Engineering a nanobody against Protein C10

The target is Protein C10 from Coccoidea, and the sequence used here may be just one domain of it.

Target sequence: MESNHLQTPEYQVSVILLQILEKLKEEPAASKLKSAKVLAGNDSMRIMQYVLPIVMQVQMEVLKINGYEDTRESLMKFTQLVKDLEERDTAIKNLHDVLKSHYLPHVTVYHDKGSSLTLYD

Starting nanobody (VHH): EVQLVESGGGLVQPGGSLRLSCAASGRSIFDLPVGWFRQAPGQEREFVALIIVILGATDYSDSAKGRFTISRDNAKNTVYLQMNSLKPEDTGVYFCAAFDIDDPDSKYWGQGTQVTVSS

Here is the predicted structure of the unmutated complex.
């Protein structure tokens, strides 16, 4: 009866991933990201130079709000946790794929449940 | 500053396999994105594969998916490209590149290694 009062690692990771995705849609990140993506196009080198730093900074800021240290090592630990959980949690897998689509243009992203999807929506 | 040296290229028959290495020196590449790119004669350099260890992420071009695997050995400061089911269209010079995410104007290239897929 009281299962809703327990927070699982899956729930906690999902909340953080959602916060990252929402912060990428908010200023100042949204404008920076839009400009960087225009500059980079589909060029993998330019994506690494201009897009990736913005996405990494947003991730570290959200991690700090959630009690992590604001370091690349904390980001790596969080990412490993995401990868471990996504093996058994489809919602986490989907959130992580959306996040990766900002800096990995060849990642497949599913937009609808139970439907066929085109790769480049 | 990072110096990159590719190795492992050669002549191979269609359907064969090669493992390319990108050995780094000067500093650890632990926190750098590393990619493989290739260039055939008369063609533009094209993306093949990418690894970003901090983000637990790999990515592949459509032509590489399912046949190529990027990996790394942190202790050897080396990134690998395992290439299976090679086709003549995979022929070209393969380059690795490392990117300093703290300095977007800094990127490091190796000199390349030749891969030739031919009967």
């Amino acid at each position: 009866m009281e299962s809703n009062h327990l927070q699982t690692p899956e729930y906690q990771v999902s909340v953080i991933l959602l916060q990252i995705l929402e912060k990428l849609k908010e200023e100042p990140a949204a404008s920076k990201l839009k400009s960087a993506k225009v500059l980079a196009g589909n060029d993998s080198m330019r994506i690494m130079q201009y897009v990736l730093p913005i996405v990494m900074q947003v991730q570290m800021e959200v991690l700090k709000i959630n009690g992590y240290e604001d370091t690349r090592e904390s980001l790596m630990k969080f990412t490993q946790l995401v990868k471990d959980l996504e093996e058994r949690d489809t919602a986490i897998k989907n959130l992580h794929d959306v996040l990766k689509s900002h800096y990995l243009p060849h990642v497949t992203v599913y937009h609808d449940k139970g439907s066929s999807l085109t790769l480049y929506d | 500053e990072v110096q990159l040296v590719e190795s492992g290229g050669g002549l191979v028959q269609p359907g064969g396999s090669l493992r390319l290495s990108c050995a780094a020196s000067g500093r650890s590449i632990f926190d750098l994105p590393v990619g493989w790119f290739r260039q055939a004669p008369g063609q533009e350099r094209e993306f093949v594969a990418l690894i970003i260890v901090i983000l637990g992420a790999t990515d592949y071009s459509d032509s590489a998916k399912g046949r190529f695997t990027i990996s790394r050995d942190n202790a050897k400061n080396t990134v690998y490209l395992q290439m299976n089911s090679l086709k003549p269209e995979d022929t070209g010079v393969y380059f690795c590149a490392a990117f300093d995410i703290d300095d977007p104007d800094s990127k490091y290239w190796g000199q390349g290694t030749q891969v030739t897929v031919s009967s």

The site is mostly helical, spanning target residues from S44 to Q59, from R72 to K83, and Y103, followed by a loop from L104 to V107. Numbering is sequential along each chain, with no antibody scheme applied. All structures and outcomes here are computed predictions, and none comes from an experiment. Each step modifies the incumbent, meaning the best design so far, and is compared with it.

Step 1. G56L, in CDR2, ranks far higher. The glycine offers only a backbone hydrogen bond to target K83. Leucine keeps that bond and lays its side chain against target M76, T79, Q80 and K83, while binder F30 adds contacts with target R72 and E73. The likely benefit is that a nonpolar side chain now covers a stretch of helix that glycine leaves bare. This design becomes the incumbent.

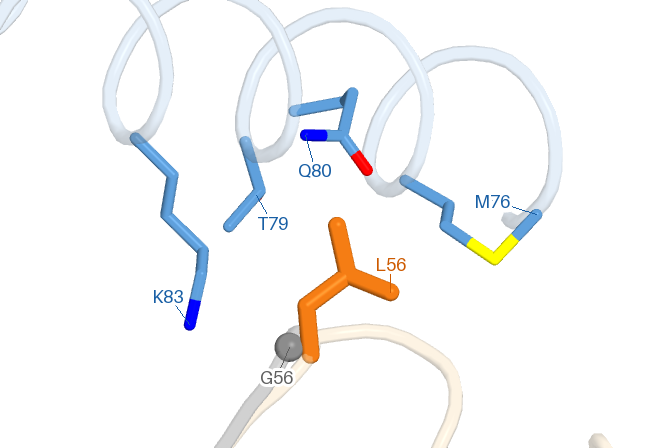
G56L beside target M76, T79, Q80 and K83, with the old side chain in gray, the new one in orange and target residues in blue. These views use one predicted model apiece and draw its polar contacts as dashes; the text goes by what most predictions agree on, which may be fewer bonds.

Step 2. D105N, in CDR3, leaves the ranking essentially unchanged. Aspartate and asparagine both just graze target Q49 and Y50, so the charge here seems to matter little. Binder K107 loses its contact with target Q49 at no evident cost. The incumbent keeps D105.

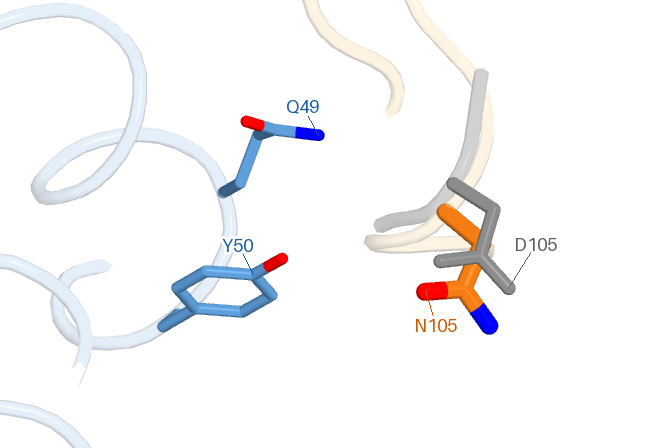
D105N shown with target Q49 and Y50.

Step 3. With I101K, in CDR3, predicted binding is weaker. Isoleucine rests against target M56, whereas lysine leaves it and lies along target R72. Trading a hydrophobic contact for two neighboring positive charges plausibly explains the drop. Binder F30 also loses target R72 and E73, and binder I54 loses target L75.

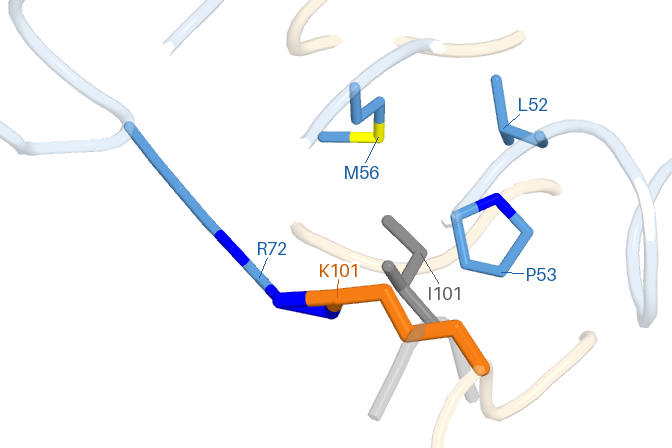
I101K shown with target L52, P53, M56 and R72.

Step 4. A57H in CDR2, with I101F and D102S in CDR3, comes out far behind in the prediction. H57 reaches target K100 and L104, where alanine has hardly any contact, and F101 spreads over target L52, P53 and M56. S102, however, gives up the salt bridge to target R72 and finds no lasting partner. Binder D59 also loses its hydrogen bond to the backbone of target H106. The missing salt bridge is a reasonable suspect, but the three substitutions cannot be separated.

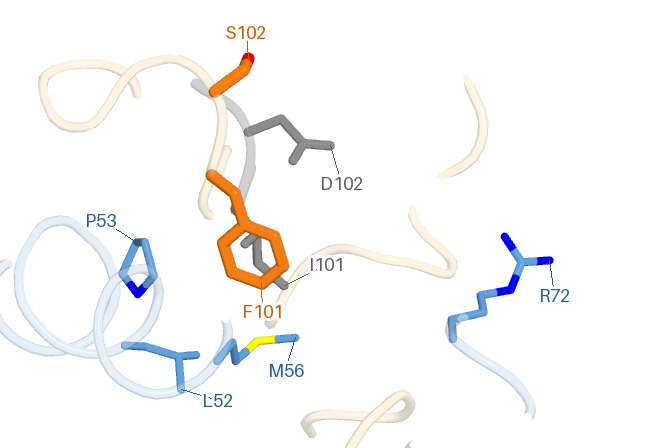
I101F and D102S shown with target L52, P53, M56 and R72.

Step 5. The combination of F30G, L55F and I101L is computed to be strongly unfavorable. In CDR1, glycine removes the ring that lies against target R72, E73 and M76. In CDR2, F55 keeps leucine's contacts with target M56, L75 and Y103 and adds target L52, while L101 touches target L52 and R72 as well as M56. Losing F30 may outweigh these additions, or the larger F55 may fit poorly.

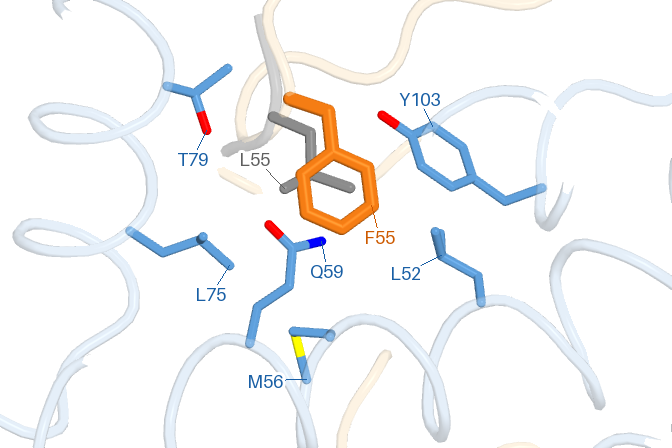
L55F shown with target L52, M56, Q59, L75, T79 and Y103.

Step 6. D102H ranks lower. Histidine still touches target R72 and hydrogen bonds to it, but the salt bridge is gone, and binder F30 slips off target R72 and E73. A mostly neutral side chain seems to be a poorer partner for this arginine than a carboxylate.

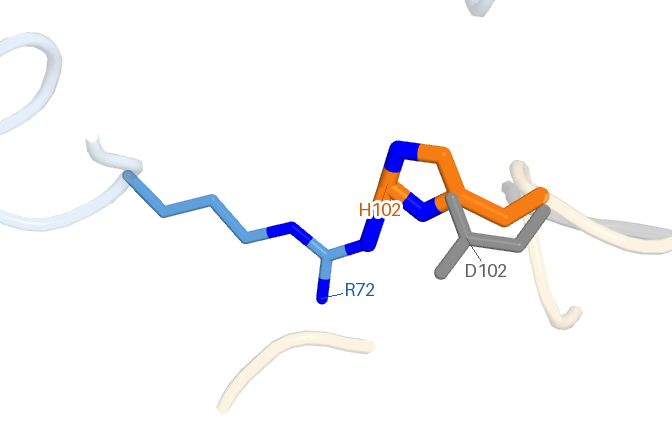
D102H shown with target R72.

Step 7. Predicted binding is much weaker with F30K, D59K and P104Q together. K30 makes no stable contact in place of the phenylalanine. In CDR2, D59 hydrogen bonds to both the side chain and the backbone of target H106, whereas K59 touches only target L104. Framework residue F47 loses target H106 too. In CDR3, Q104 adds a hydrogen bond to the backbone of target Q49 and a contact with target Y50, which apparently cannot offset the losses at two other parts of the site.

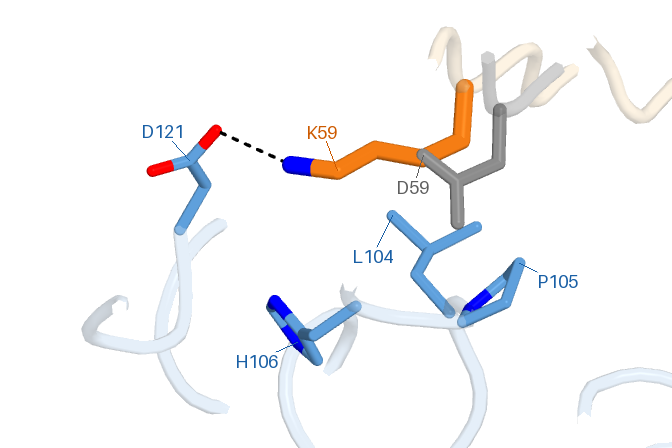
D59K shown with target L104, P105, H106 and D121.

Step 8. L56F comes out behind in the prediction. The ring touches the same target residues as leucine, M76, T79, Q80 and K83, but without the backbone hydrogen bond to K83. Its neighbors rearrange: binder I54 moves from target L75 to M76, and binder F30 loses target R72 and E73. The ring may be too bulky to sit here without disturbing them.

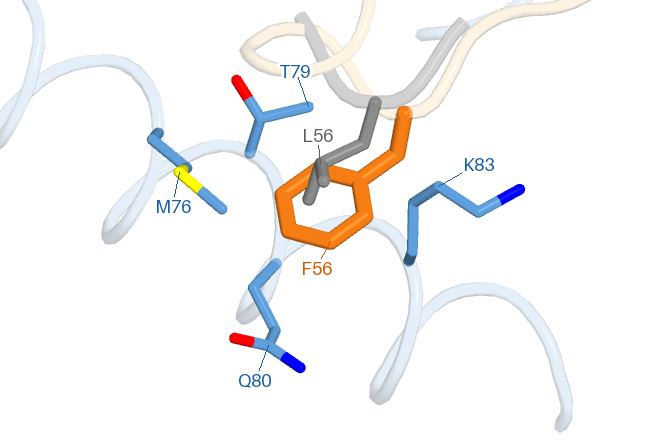
L56F shown with target M76, T79, Q80 and K83.

Step 9. P33W, in CDR1, is computed to be unfavorable. Proline contacts target L52, while tryptophan reaches target M45 and M48 instead. A few contacts appear elsewhere, but binder F30 loses target E73 and binder I54 loses target L75. The methionines suit an aromatic ring chemically, so the cost may come from its size or from losing proline's restraint on the loop.

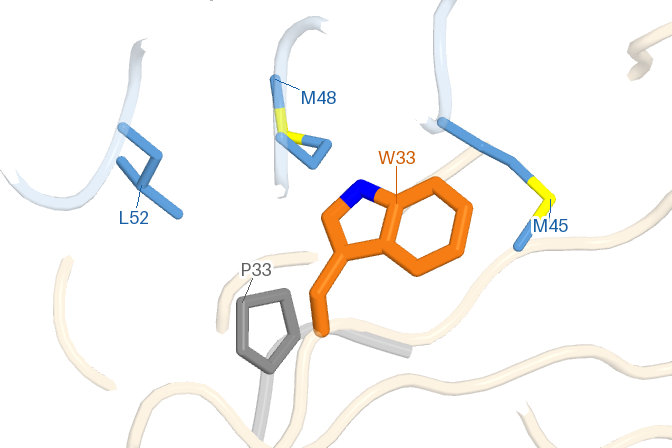
P33W shown with target M45, M48 and L52.

Step 10. L56I comes out about level with the incumbent. Isoleucine covers target M76, T79, Q80 and K83 as leucine does, though the backbone hydrogen bond to K83 is absent. That suggests aliphatic packing matters more here than the bond, whose loss alone probably does not explain the phenylalanine result. L56 stays.

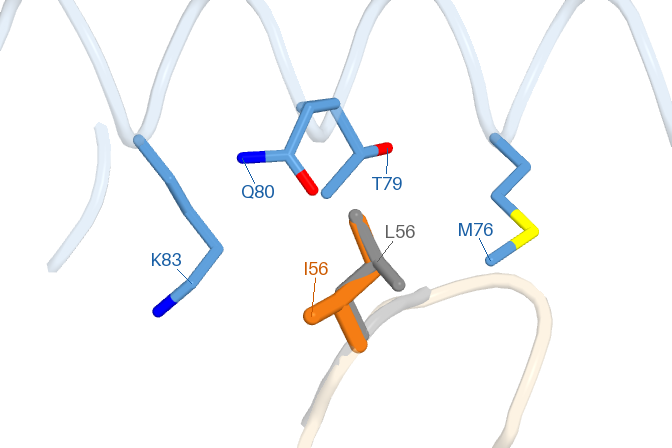
L56I shown with target M76, T79, Q80 and K83.

Step 11. L55I ranks far lower. Leucine touches target M56, L75 and Y103, but isoleucine retains only Y103. Binder I52 also loses target M48, and binder F30 loses target R72 and E73. The two isomers are about equally hydrophobic, so shape is the likely cause: isoleucine branches closer to the backbone and seems unable to fill the same space.

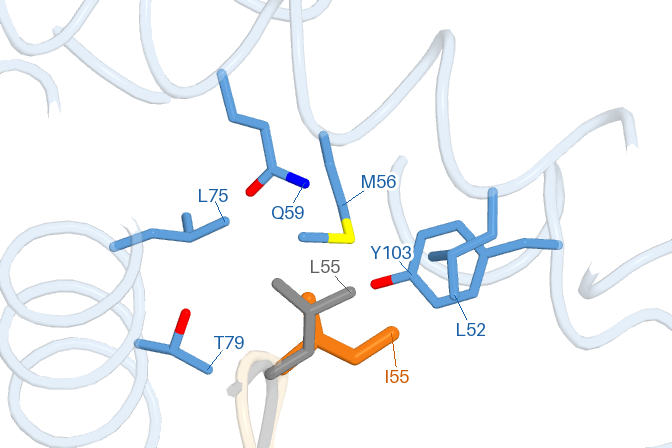
L55I shown with target L52, M56, Q59, L75, T79 and Y103.

Step 12. Together, L50I, D102K and D105G make predicted binding much weaker. In CDR2, I50 gives up leucine's contact with target M48 and only brushes target L104. K102 replaces the salt bridge to target R72 with a positive side chain that has no consistent partner. G105, like the aspartate, stays at the fringe near target Q49. The first two changes look the more costly, though neither is tested alone.

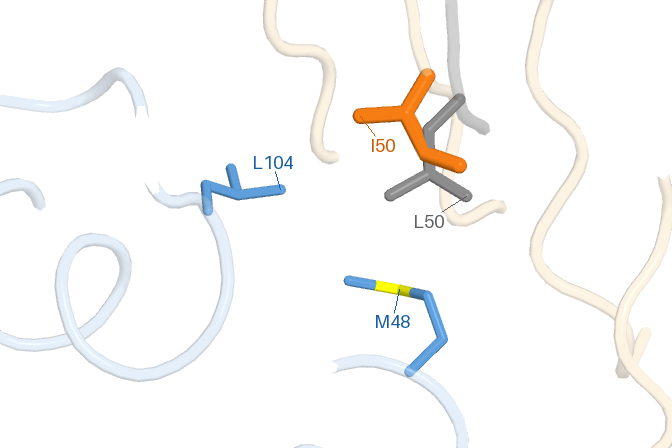
L50I shown with target M48 and L104.

Step 13. I54M, in CDR2, is computed to be roughly neutral. Methionine keeps the contacts with target M56 and R72 and loses target L75, while binder I101 picks up target L52. One hydrophobic side chain seems able to stand in for another here, and the incumbent is unchanged.

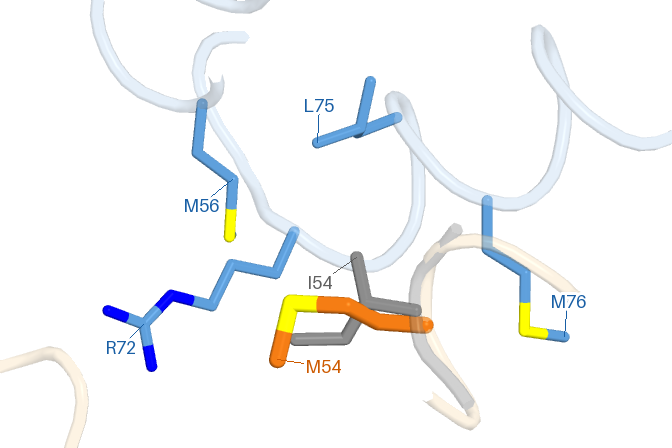
I54M shown with target M56, R72, L75 and M76.

Step 14. The variant carrying D59Y, I101V and P104Y ranks lower. Y59 still touches target L104 and hydrogen bonds to target H106, but loses the bond to that residue's backbone. Binder F47 loses target H106 as well. V101 retains target M56, and Y104 trades proline's packing and backbone hydrogen bond at target Q49 for contact with target P53. Either lost hydrogen bond could contribute.

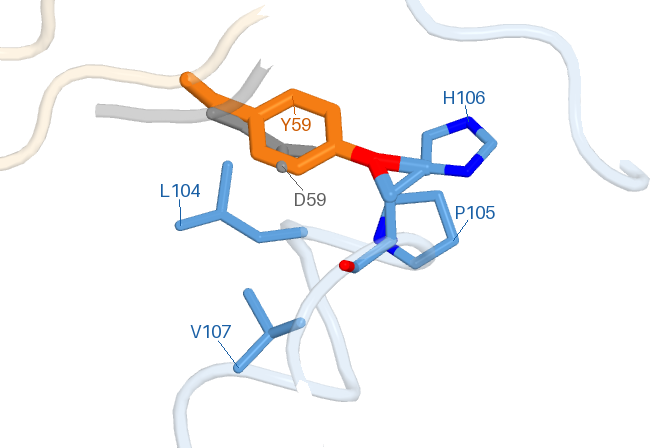
D59Y shown with target L104, P105, H106 and V107.

Step 15. I54R makes no clear difference to predicted binding. Arginine leaves target M56 and L75 and lies against target R72 and M76. Binder D31 loses its salt bridge to target R72, and binder F30 loses target R72 and E73. The contacts do not explain why this is tolerated, but the result cautions against blaming those F30 contacts for other outcomes. I54 is kept.

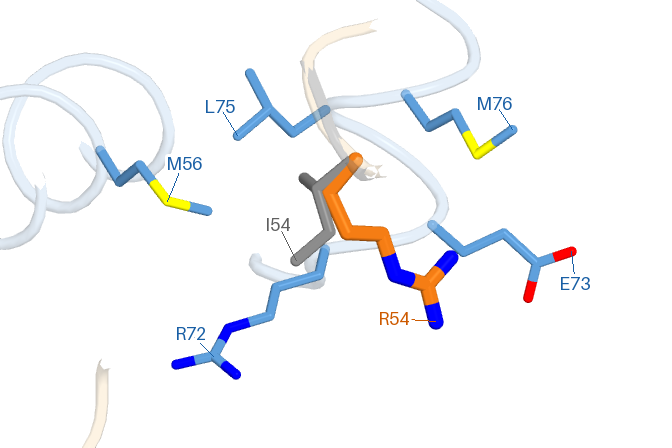
I54R shown with target M56, R72, E73, L75 and M76.

Step 16. F30E, I54L and I101F together come out behind in the prediction. E30 holds none of the ring's contacts with target R72, E73 and M76. L54 shifts from target M56 and L75 toward M76 while keeping R72, and F101 touches target L52, M56 and R72. Binder L56 also loses target M76. Given how tolerant position 54 appears, the substitutions at 30 and 101 are the likelier causes.

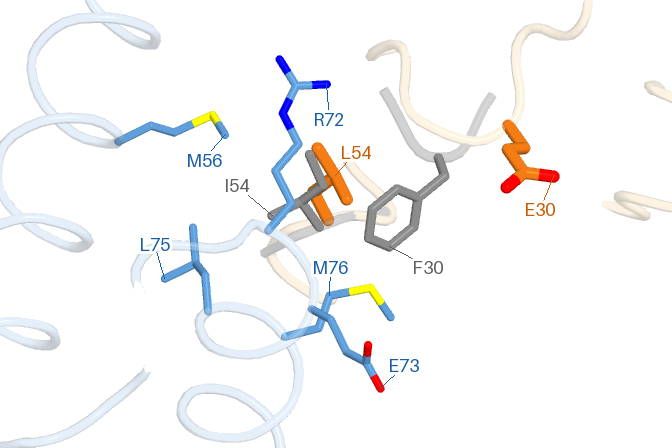
I54L and F30E shown with target M56, R72, E73, L75 and M76.

Step 17. Predicted binding is weaker for D31Q, L56D and D105V combined. In CDR1, Q31 loses the salt bridge to target R72 and scarcely reaches it. D56 forms a salt bridge with target K83 but abandons target M76, T79 and Q80, and V105 remains peripheral. The result fits the idea that covering the helix at position 56 is worth more than an ion pair, although the other substitutions may contribute.

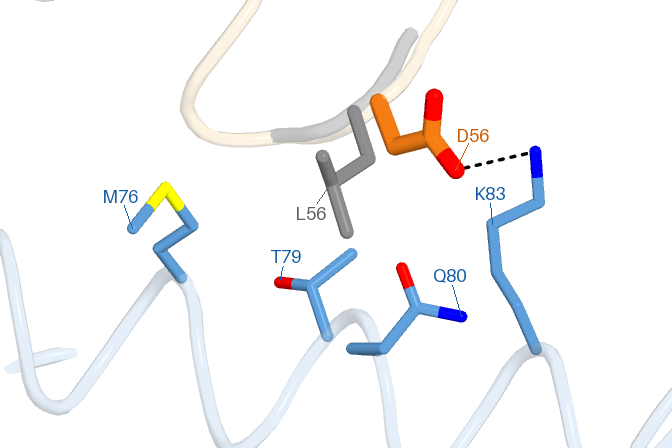
L56D shown with target M76, T79, Q80 and K83.

Step 18. F30Y, I52K and D102L as a set rank far lower. The prediction yields no reliable binding pose, so new contacts cannot be described. In the incumbent, CDR2 residue I52 sits against target M48, L52 and Y103, a hydrophobic setting where lysine's charge would probably be costly. Leucine at 102 also cannot form the salt bridge to target R72, and the effect of Y30 is unknown.

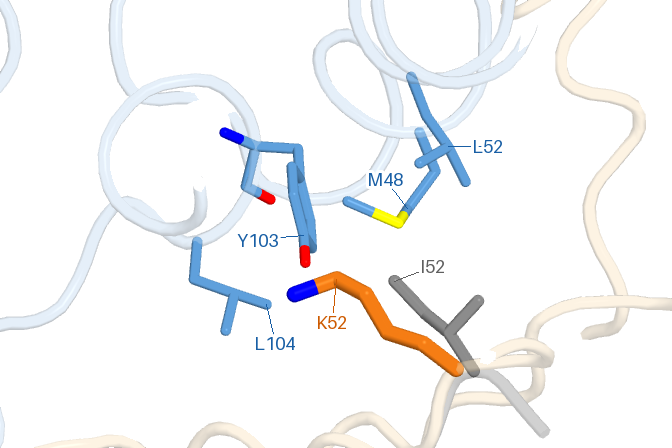
I52K shown with target M48, L52, Y103 and L104, with the variant overlaid on the incumbent's pose.

Step 19. I54L, F99V and I101L together come out ahead in the prediction. L54 keeps target M56 and R72 but not L75. In CDR3, V99 retains phenylalanine's contacts with target M45 and M48 and adds target Q49, while L101 holds target M56 and adds R72. Binder A97 now touches target M45 in place of framework residue W109, binder P33 gains target M48, and binder L55 loses target M56. The smaller valine may let the loop settle more comfortably, but no substitution can be credited alone. All three are carried forward.

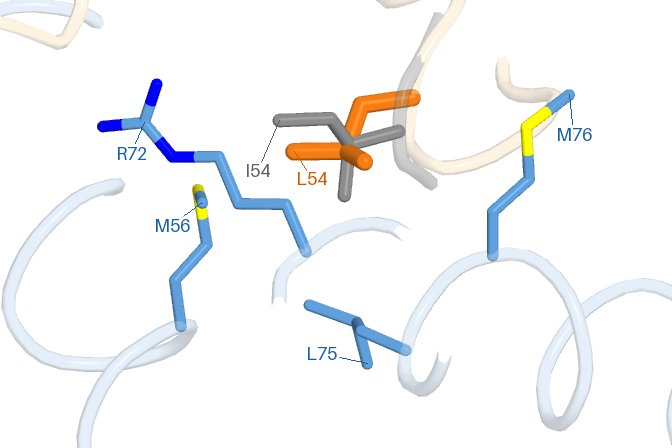
I54L shown with target M56, R72, L75 and M76.

The best design overall is the one from step 19, which carries I54L, G56L, F99V and I101L. It ranks far higher than the starting nanobody, and its interface is predicted with confidence.

Final sequence: EVQLVESGGGLVQPGGSLRLSCAASGRSIFDLPVGWFRQAPGQEREFVALIIVLLLATDYSDSAKGRFTISRDNAKNTVYLQMNSLKPEDTGVYFCAAVDLDDPDSKYWGQGTQVTVSS

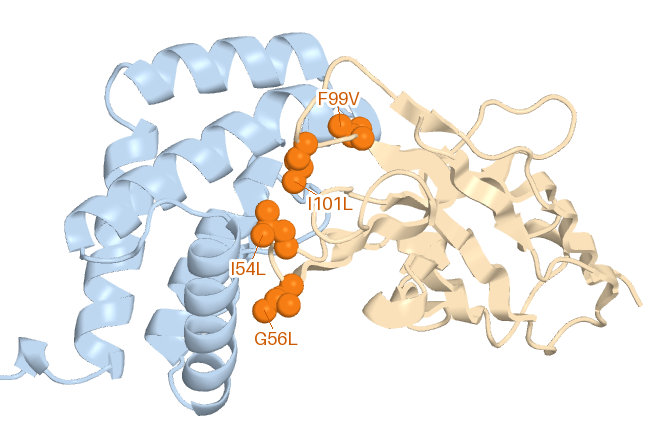
The whole final complex, with the target in pale blue, the binder in pale orange and side chains that differ from the start as orange spheres.

For this target, the predictions favor a hydrophobic binding face built from well-fitting, mostly aliphatic side chains. The clearest evidence is in CDR2: leucine or isoleucine at binder position 56 to cover target M76, T79, Q80 and K83, and leucine at 55 against target L75 and Y103. Binder P33, L50, I52, V99 and L101 complete the packing across target M45, M48, L52 and M56. Positions 54 and 105 are more forgiving.

Around that face, the predictions favor aspartate at binder position 102 to pair with target R72. They also support keeping binder F30 against target M76 and D59 hydrogen bonded to target H106, though those two are only changed alongside other substitutions. They argue against lysine at 101, isoleucine at 55, and large rings at 33 or 56.